Q: An arginine on one of the target's helices sits between two acidic side chains of the binder. The target is an archaeal Roadblock/LAMTOR2 domain-containing protein, and the design is a 65-residue minibinder.

Target: MKPFFQEFCDKVITLDKSIRFAGIADEDGKLMATAERKGLKPLLNPEERAQYAITAATRQYTRLRWEYLLGRINYAMSHYAKLIRATIPIADENSRLSYVLLLSFDVDGENVHNVIMKKIIPLVRKNMGKFLEEHTRTNP

Starting binder: HLSDKKLQQIYINLVGGYNLTYKLINSGKPSKEDAEQLYFEAEEIKQDIIDEAIYLESKGIKVPS

Folding the sequences together gives this model.
């Protein structure tokens, strides 16, 4: 039983009504936990979700290379006709990726930028120590 | 500092993501608007692939086939 990642995803889902999905993948794209808005049918089947997580985690590496110049990445976003997706890298002070938070929002969600910046990112940063502790425990 | 093997795996995974994106586009499941967004994402991934190849070469690491 793995409480931290699942508890984190469950919490993220409660932060705003526009949030459809929250997931945590490690630096190789392995899904550690997921949470979905109740009553919502996922748009991706499990294989599609797993493949998306690998791509999403992998794309963080090229983005993180720019942090030395541009500062810490907050998020990246893709806006589709049916939903908005976002990713937040969870990296240490040397820009080394440990996890990525995967998010989906209603396409008509108001102020998705503010939900991410004012609600989700503060929760990620508050839990940074725990994320890095979990990563160290599983990658001595 | 990532290992050479990990840097090469990043390249391989980016190519995989690019191919997956086109597989989805070609499936006929996405709407026209969603397909346009997927084309943009594929182009972003292609640029990431190019950047990773340049990075590998700058480090003297063989770019995977």
């Amino acid at each position: 039983m793995k409480p931290f990642f699942q508890e984190f995803c469950d919490k993220v889902i409660t932060l705003d009504k526009s949030i459809r999905f929250a997931g945590i993948a490690d630096e190789d794209g392995k899904l550690m936990a997921t949470a979905e808005r109740k009553g919502l049918k996922p748009l991706l089947n499990p294989e599609e979700r797993a493949q998306y997580a690998i791509t999403a985690a992998t794309r963080q590496y090229t983005r993180l290379r720019w942090e030395y110049l541009l500062g810490r990445i907050n998020y990246a976003m893709s806006h589709y006709a049916k939903l908005i997706r976002a990713t937040i890298p969870i990296a240490d002070e040397n820009s080394r990726l440990s996890y990525v938070l995967l998010l989906s929002f209603d396409v008509d969600g108001e102020n998705v930028h503010n939900v991410i910046m004012k609600k989700i990112i503060p929760l990620v940063r508050k839990n940074m120590g725990k994320f890095l502790e979990e990563h160290t425990r599983t990658n001595p | 500092h990532l290992s050479d093997k990990k840097l090469q795996q990043i390249y391989i995974n980016l190519v995989g993501g690019y191919n997956l994106t086109y597989k989805l586009i070609n499936s006929g499941k996405p709407s026209k608007e969603d397909a346009e967004q997927l084309y943009f994402e594929a182009e972003e991934i292609k640029q990431d692939i190019i950047d990773e190849a340049i990075y590998l070469e700058s480090k003297g690491i063989k770019v995977p086939s």

How do they fit together?

A: All structures and binding effects here are inferred by computation, not observed. That arginine is target Arg59, which forms salt bridges with Glu44 and Asp48 on the binder's second helix. This helix also reaches target Tyr80 and Arg65, while the first lies along target Gln51, Ile54, Thr58 and Tyr61.

Q: Each round makes replacements in the best binder so far, the parent. Should Glu52Gln bind worse than the starting design?

A: No, it is predicted to bind better, and it becomes the parent. On the second helix, a salt bridge to target Arg65 gives way to a hydrogen bond. A neutral amide may cost less to draw out of water, though the contacts alone don't explain the gain.

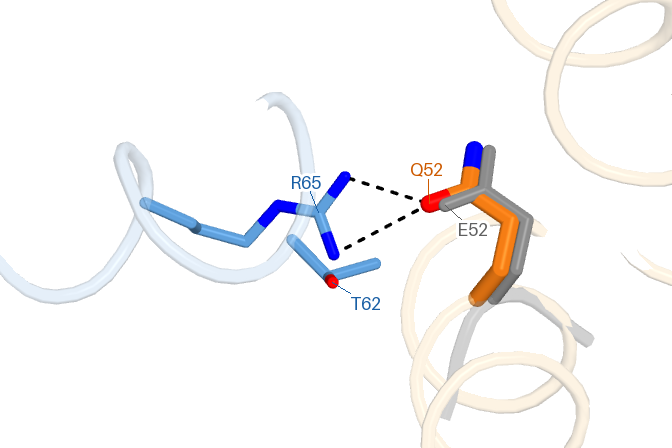
Glu52Gln near target Thr62 and Arg65, with the old side chain gray, the new one orange and target residues blue. The close-ups each come from a single predicted structure, whose polar contacts are dashed; some don't hold up in repeat predictions, and the text doesn't count them.

Q: Would Ile10Ser with Asp34Glu improve on the parent?

A: No, a large setback is predicted, with no reliable bound arrangement. In the parent, Ile10 rests against target Thr58 and Tyr61, and Asp34 hydrogen-bonds to the backbone of target Ala81. Serine offers less nonpolar surface and glutamate may overreach, so either could be responsible.

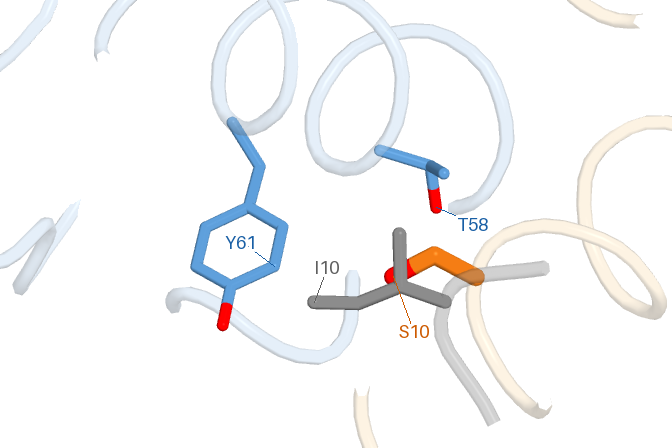
Ile10Ser beside target Thr58 and Tyr61.

Q: Is Leu2Gln with Glu41Lys predicted to bind more strongly?

A: No, far more weakly, and its placement is uncertain. The parent's Leu2 touches target Tyr61, while its Glu41 hydrogen-bonds to target Ser78 and Tyr80 and pairs with Arg85. A positive charge facing that arginine is plausibly harmful, but the two replacements aren't separated.

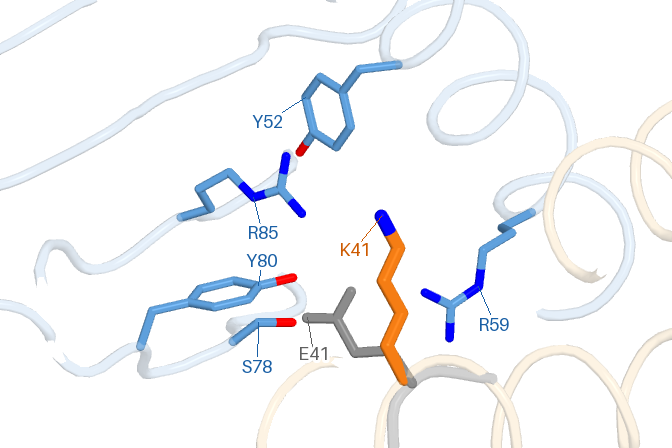
Glu41Lys overlaid on the parent's pose, with target Tyr52, Arg59, Ser78, Tyr80 and Arg85.

Q: Do Leu7Glu, Val15Asn and Leu20Phe together damage binding?

A: They don't; predicted binding improves, and all three first-helix replacements carry forward. Binder Glu7 gains a salt bridge to target Arg65, where leucine has no steady partner. Phe20 extends leucine's contact with target Gln51 to Glu48, which also pairs with binder Lys29. Position 15 makes no lasting contact either way. Charge pairing and broader packing may both contribute.

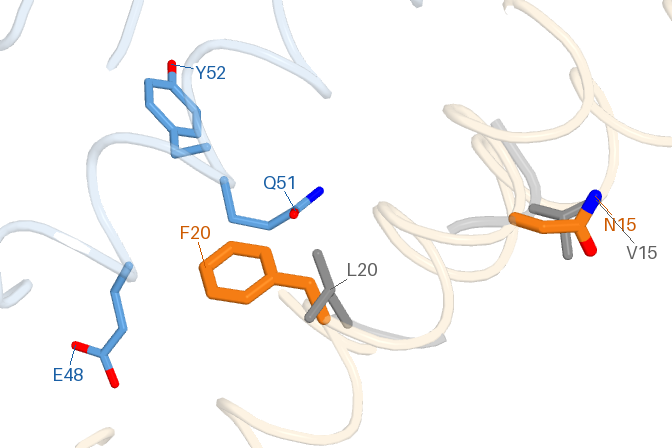
Leu20Phe and Val15Asn, with target Glu48, Gln51 and Tyr52.

Q: Should Leu24Val with Asp34Trp bind worse than this parent?

A: Yes, far worse in the prediction, which settles on no dependable pose. The parent's Leu24 only grazes target Leu44, while its Asp34 sits against target Tyr80 and Ala81. Tryptophan may crowd that loop and cannot accept a hydrogen bond as aspartate does, though valine's share is unknown.

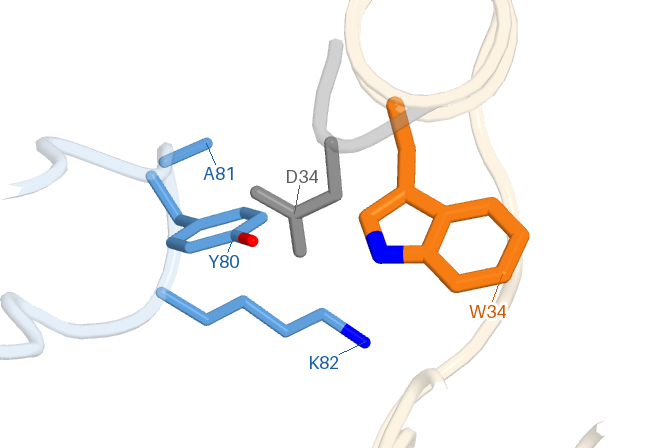
Asp34Trp overlaid on the parent's pose, with target Tyr80, Ala81 and Lys82.

Q: Would switching to Phe20Trp with Glu44Asp be an improvement?

A: No, a predicted setback. Binder position 20 still lies against target Glu48 and Gln51, and position 44 still pairs with target Arg59. The larger ring or shorter acid may fit less comfortably, but the unchanged partners leave the loss unexplained.

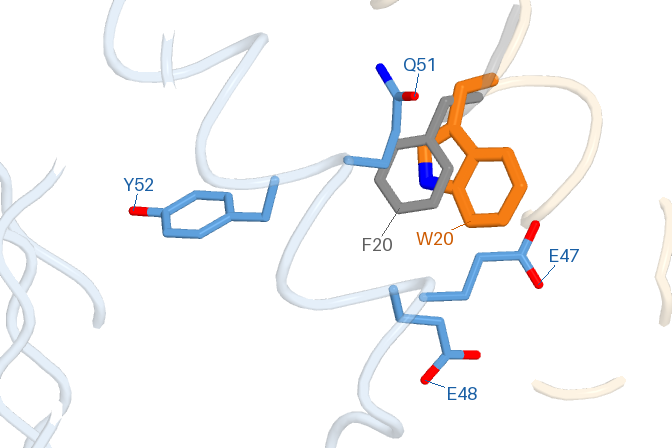
Phe20Trp among target Glu47, Glu48, Gln51 and Tyr52.

Q: Is Asn13Ser with Asp34Val expected to bind more strongly?

A: No, it is expected to bind more weakly. The smaller Ser13 keeps target Thr58 but loses Ile54. Val34 gives up target Tyr80 and the Ala81 backbone bond, merely brushing Lys82, and binder Glu41 loses its bond to target Ser78. Both helices shed contacts, so the cost may be shared.

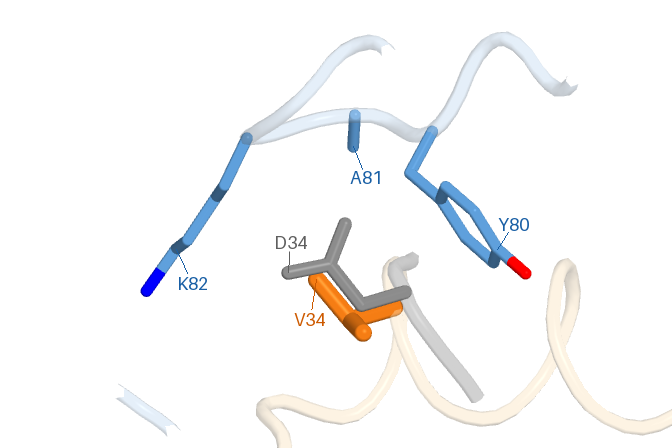
Asp34Val beside target Tyr80, Ala81 and Lys82.

Q: Does Asp34Phe alone damage binding?

A: It does; modelled binding suffers. The ring finds target Leu43 and Leu44 but abandons Tyr80 and Ala81, and binder Glu41 again loses target Ser78. With position 34 isolated, the inference is that new hydrophobic contact doesn't repay the loss of aspartate's fit and backbone hydrogen bond.

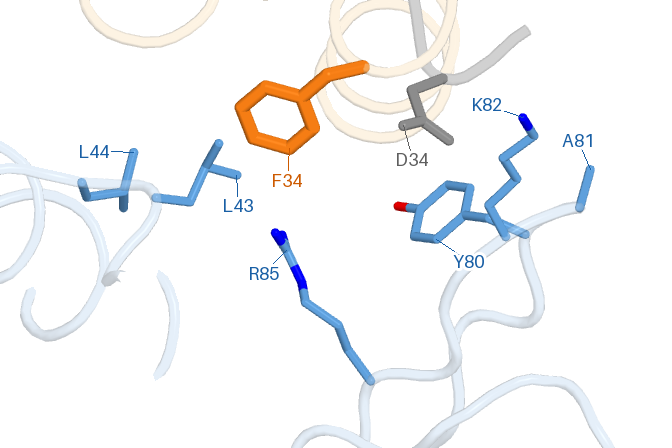
Asp34Phe with target Leu43, Leu44, Tyr80, Ala81, Lys82 and Arg85.

Q: Should Leu38Arg with Asp48Glu bind worse than the parent?

A: Yes, it is computed to be much worse, with no trustworthy placement. In the parent, Leu38 leans on target Tyr80 and Asp48 pairs with target Arg59. Arginine puts charge into a packing position, and glutamate could misalign the salt bridge; either might matter.

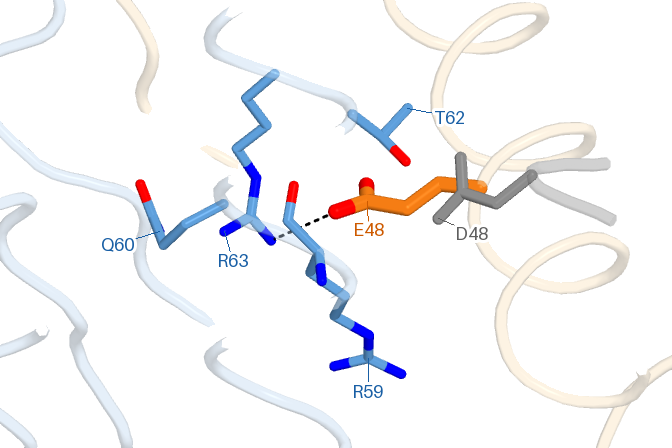
Asp48Glu near target Arg59, Gln60, Thr62 and Arg63.

Q: Would His1Met give us a better binder?

A: No, it's predicted to be a lateral change, so the parent stays. The terminal histidine just brushes target Arg96, and methionine finds no steady partner. Elsewhere, binder Glu7 gains contact with target Tyr61 as binder Leu2 loses it, and binder Leu14 leaves target Arg59. These shifts may balance out.

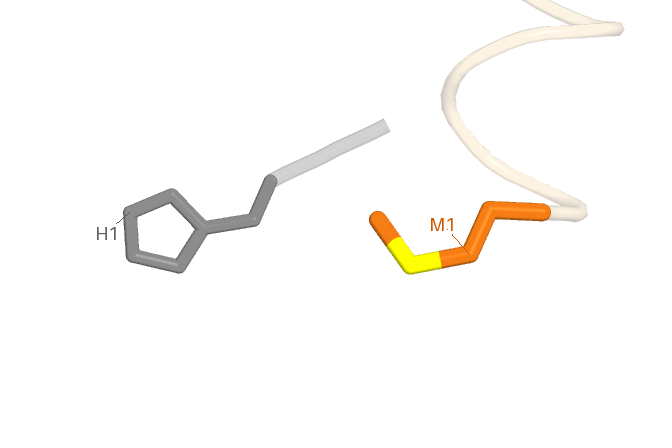
His1Met, with the parent overlaid on the new pose and no target residue close enough to draw.

Q: Is Leu2Val with Asp34Arg predicted to bind more strongly?

A: No, much more weakly, without a clear binding position. Valine shortens the binder side chain that meets target Tyr61. Arginine puts a long, positive group where a short acid bonds to target Ala81. That fits the apparent preference for aspartate, without clearing valine.

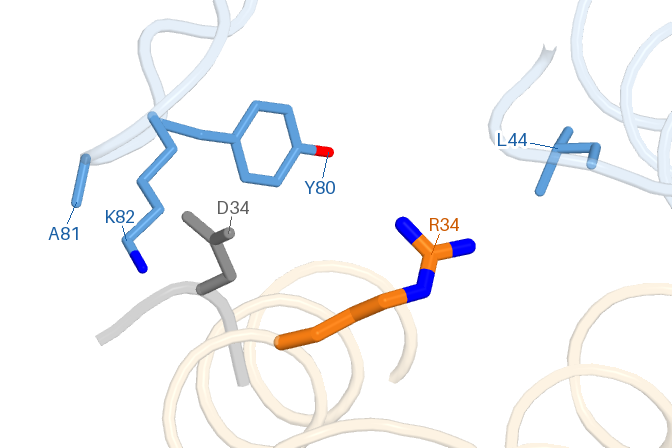
Asp34Arg with target Leu44, Tyr80, Ala81 and Lys82.

Q: Does Asn13Val with Ile45Thr harm binding?

A: It does; predicted binding suffers greatly, and the new contacts can't be assigned. The parent's Asn13 fits against target Ile54 and Thr58, and its Ile45 against target Arg59. Branched valine may sit poorly in the helix, while threonine offers less nonpolar surface to arginine's stalk.

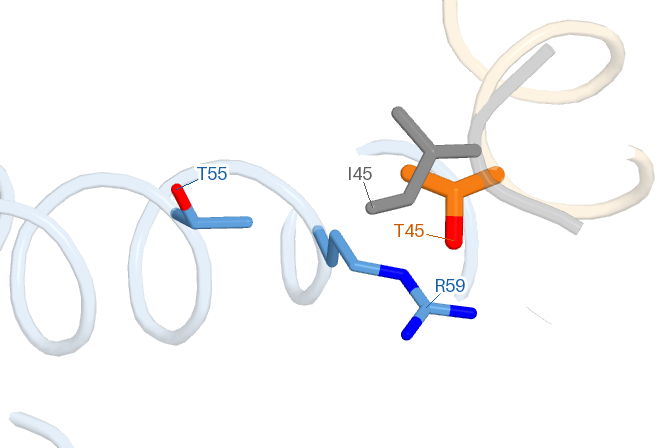
Ile45Thr overlaid on the parent's pose, with target Thr55 and Arg59.

Q: Should Leu2Phe with Gln52Asp bind worse?

A: No, it is modelled as about the same, and neither replacement is kept. Phe2 retains target Tyr61, and Asp52 turns the hydrogen bond with target Arg65 into a salt bridge. Binder Lys6 gains a hydrogen bond to Tyr61, while binder Ile10 loses target Thr58. An acid at 52 thus seems tolerable in this combination.

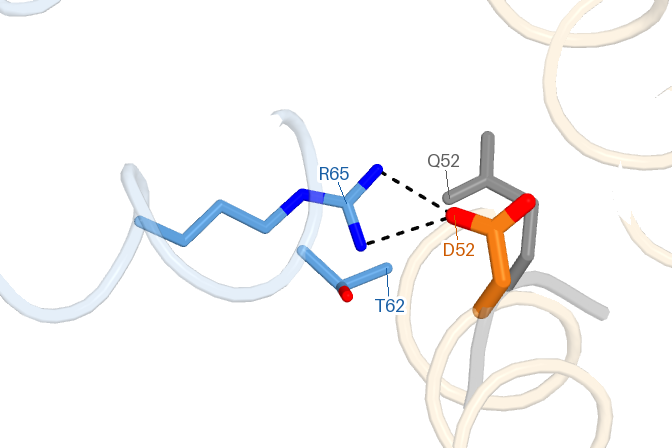
Gln52Asp near target Thr62 and Arg65.

Q: Would adopting Lys6Glu improve the design?

A: No, the prediction is a setback. On the first helix, Lys6 pairs with target Asp28, bonds to the Glu27 backbone and lies against Tyr61. Glutamate loses all of this and only skims target Arg96. The acidic loop probably repels it.

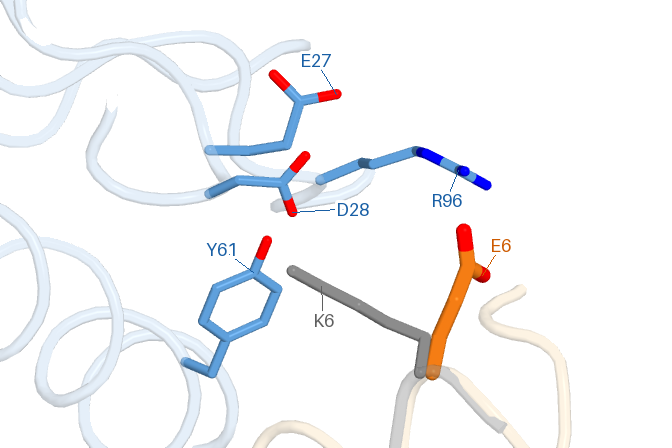
Lys6Glu with target Glu27, Asp28, Tyr61 and Arg96.

Q: Is Lys6Arg with Ile45Asn expected to bind more strongly?

A: No, far weaker binding is expected, and no convincing pose emerges. Arginine keeps the charge that suits target Asp28 but changes its shape. Asparagine makes the binder's packing against target Arg59 polar. Both polar replacements of Ile45 accompany large losses, although neither is tested alone.

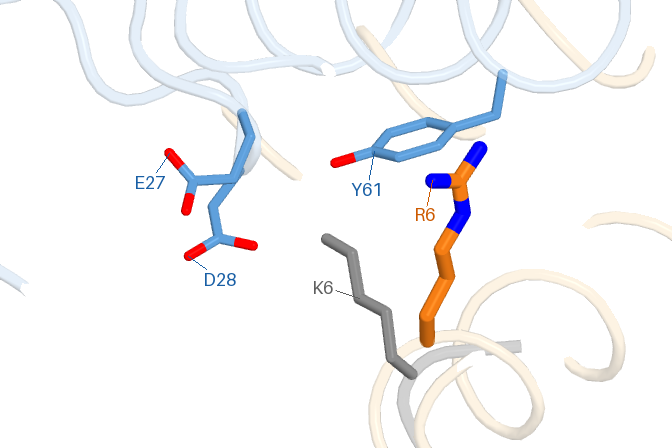
Lys6Arg overlaid on the parent's pose, with target Glu27, Asp28 and Tyr61.

Q: Does Asn26Asp with Gln37Tyr damage binding?

A: It doesn't; computed binding improves, and both are kept. On the second helix, Tyr37 covers target Ala81 as well as glutamine's partner, Tyr80. The broader ring is a plausible cause, though position 26, with no steady contact before or after, could act indirectly. Binder Glu41 loses target Ser78 here too, so that bond appears dispensable.

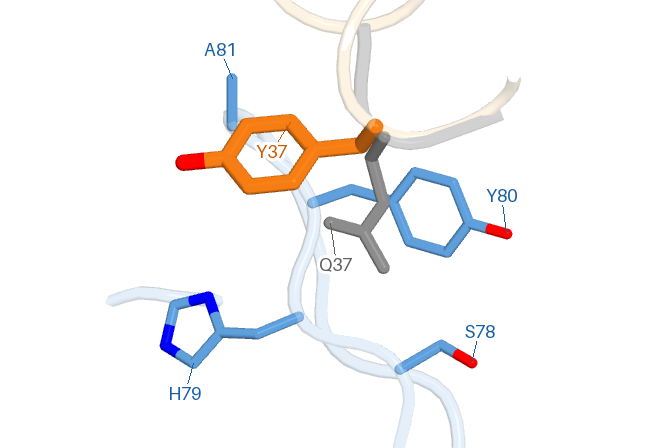
Gln37Tyr beside target Ser78, His79, Tyr80 and Ala81.

Q: Which design comes out best overall?

A: The one carrying Leu7Glu, Val15Asn, Leu20Phe, Asn26Asp, Gln37Tyr and Glu52Gln. It is predicted to bind far better than the start, with a confidently modelled interface.

Its sequence: HLSDKKEQQIYINLNGGYNFTYKLIDSGKPSKEDAEYLYFEAEEIKQDIIDQAIYLESKGIKVPS

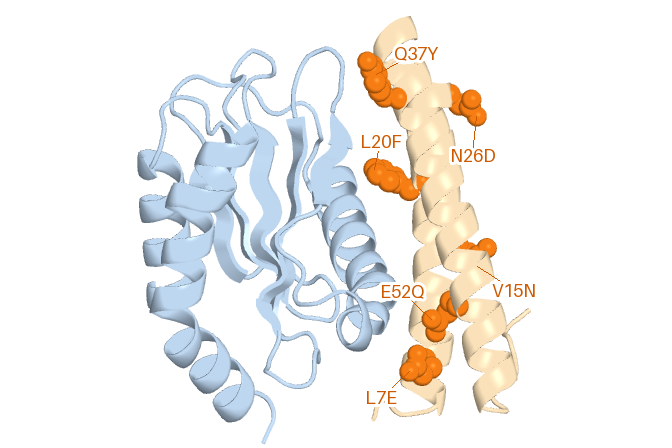
The final complex, with the target pale blue, the binder pale orange and side chains that differ from the start as orange spheres.

Q: What does this target want from a binder?

A: At the target's Tyr80 and Ala81 loop, the predictions favor binder Asp34 for the backbone bond, Tyr37 and Leu38 for packing, and Glu41 as a hydrogen-bond partner. Around target Arg59, they favor the acids Glu44 and Asp48 with nonpolar Ile45. Target Arg65 suits neutral Gln52 alongside acidic Glu7.

Along the binder's first helix, they favor positive Lys6 facing target Asp28, hydrophobic Ile10 against Thr58 and Tyr61, Asn13 reaching Ile54, and aromatic Phe20 over Glu48 and Gln51. Single replacements support the choices at 6, 34 and 52; the rest come from combined changes and are less certain.

The predictions argue against replacing binder Asp34, reversing the charge at 6 or 41, or putting polar side chains at 10, 38 or 45.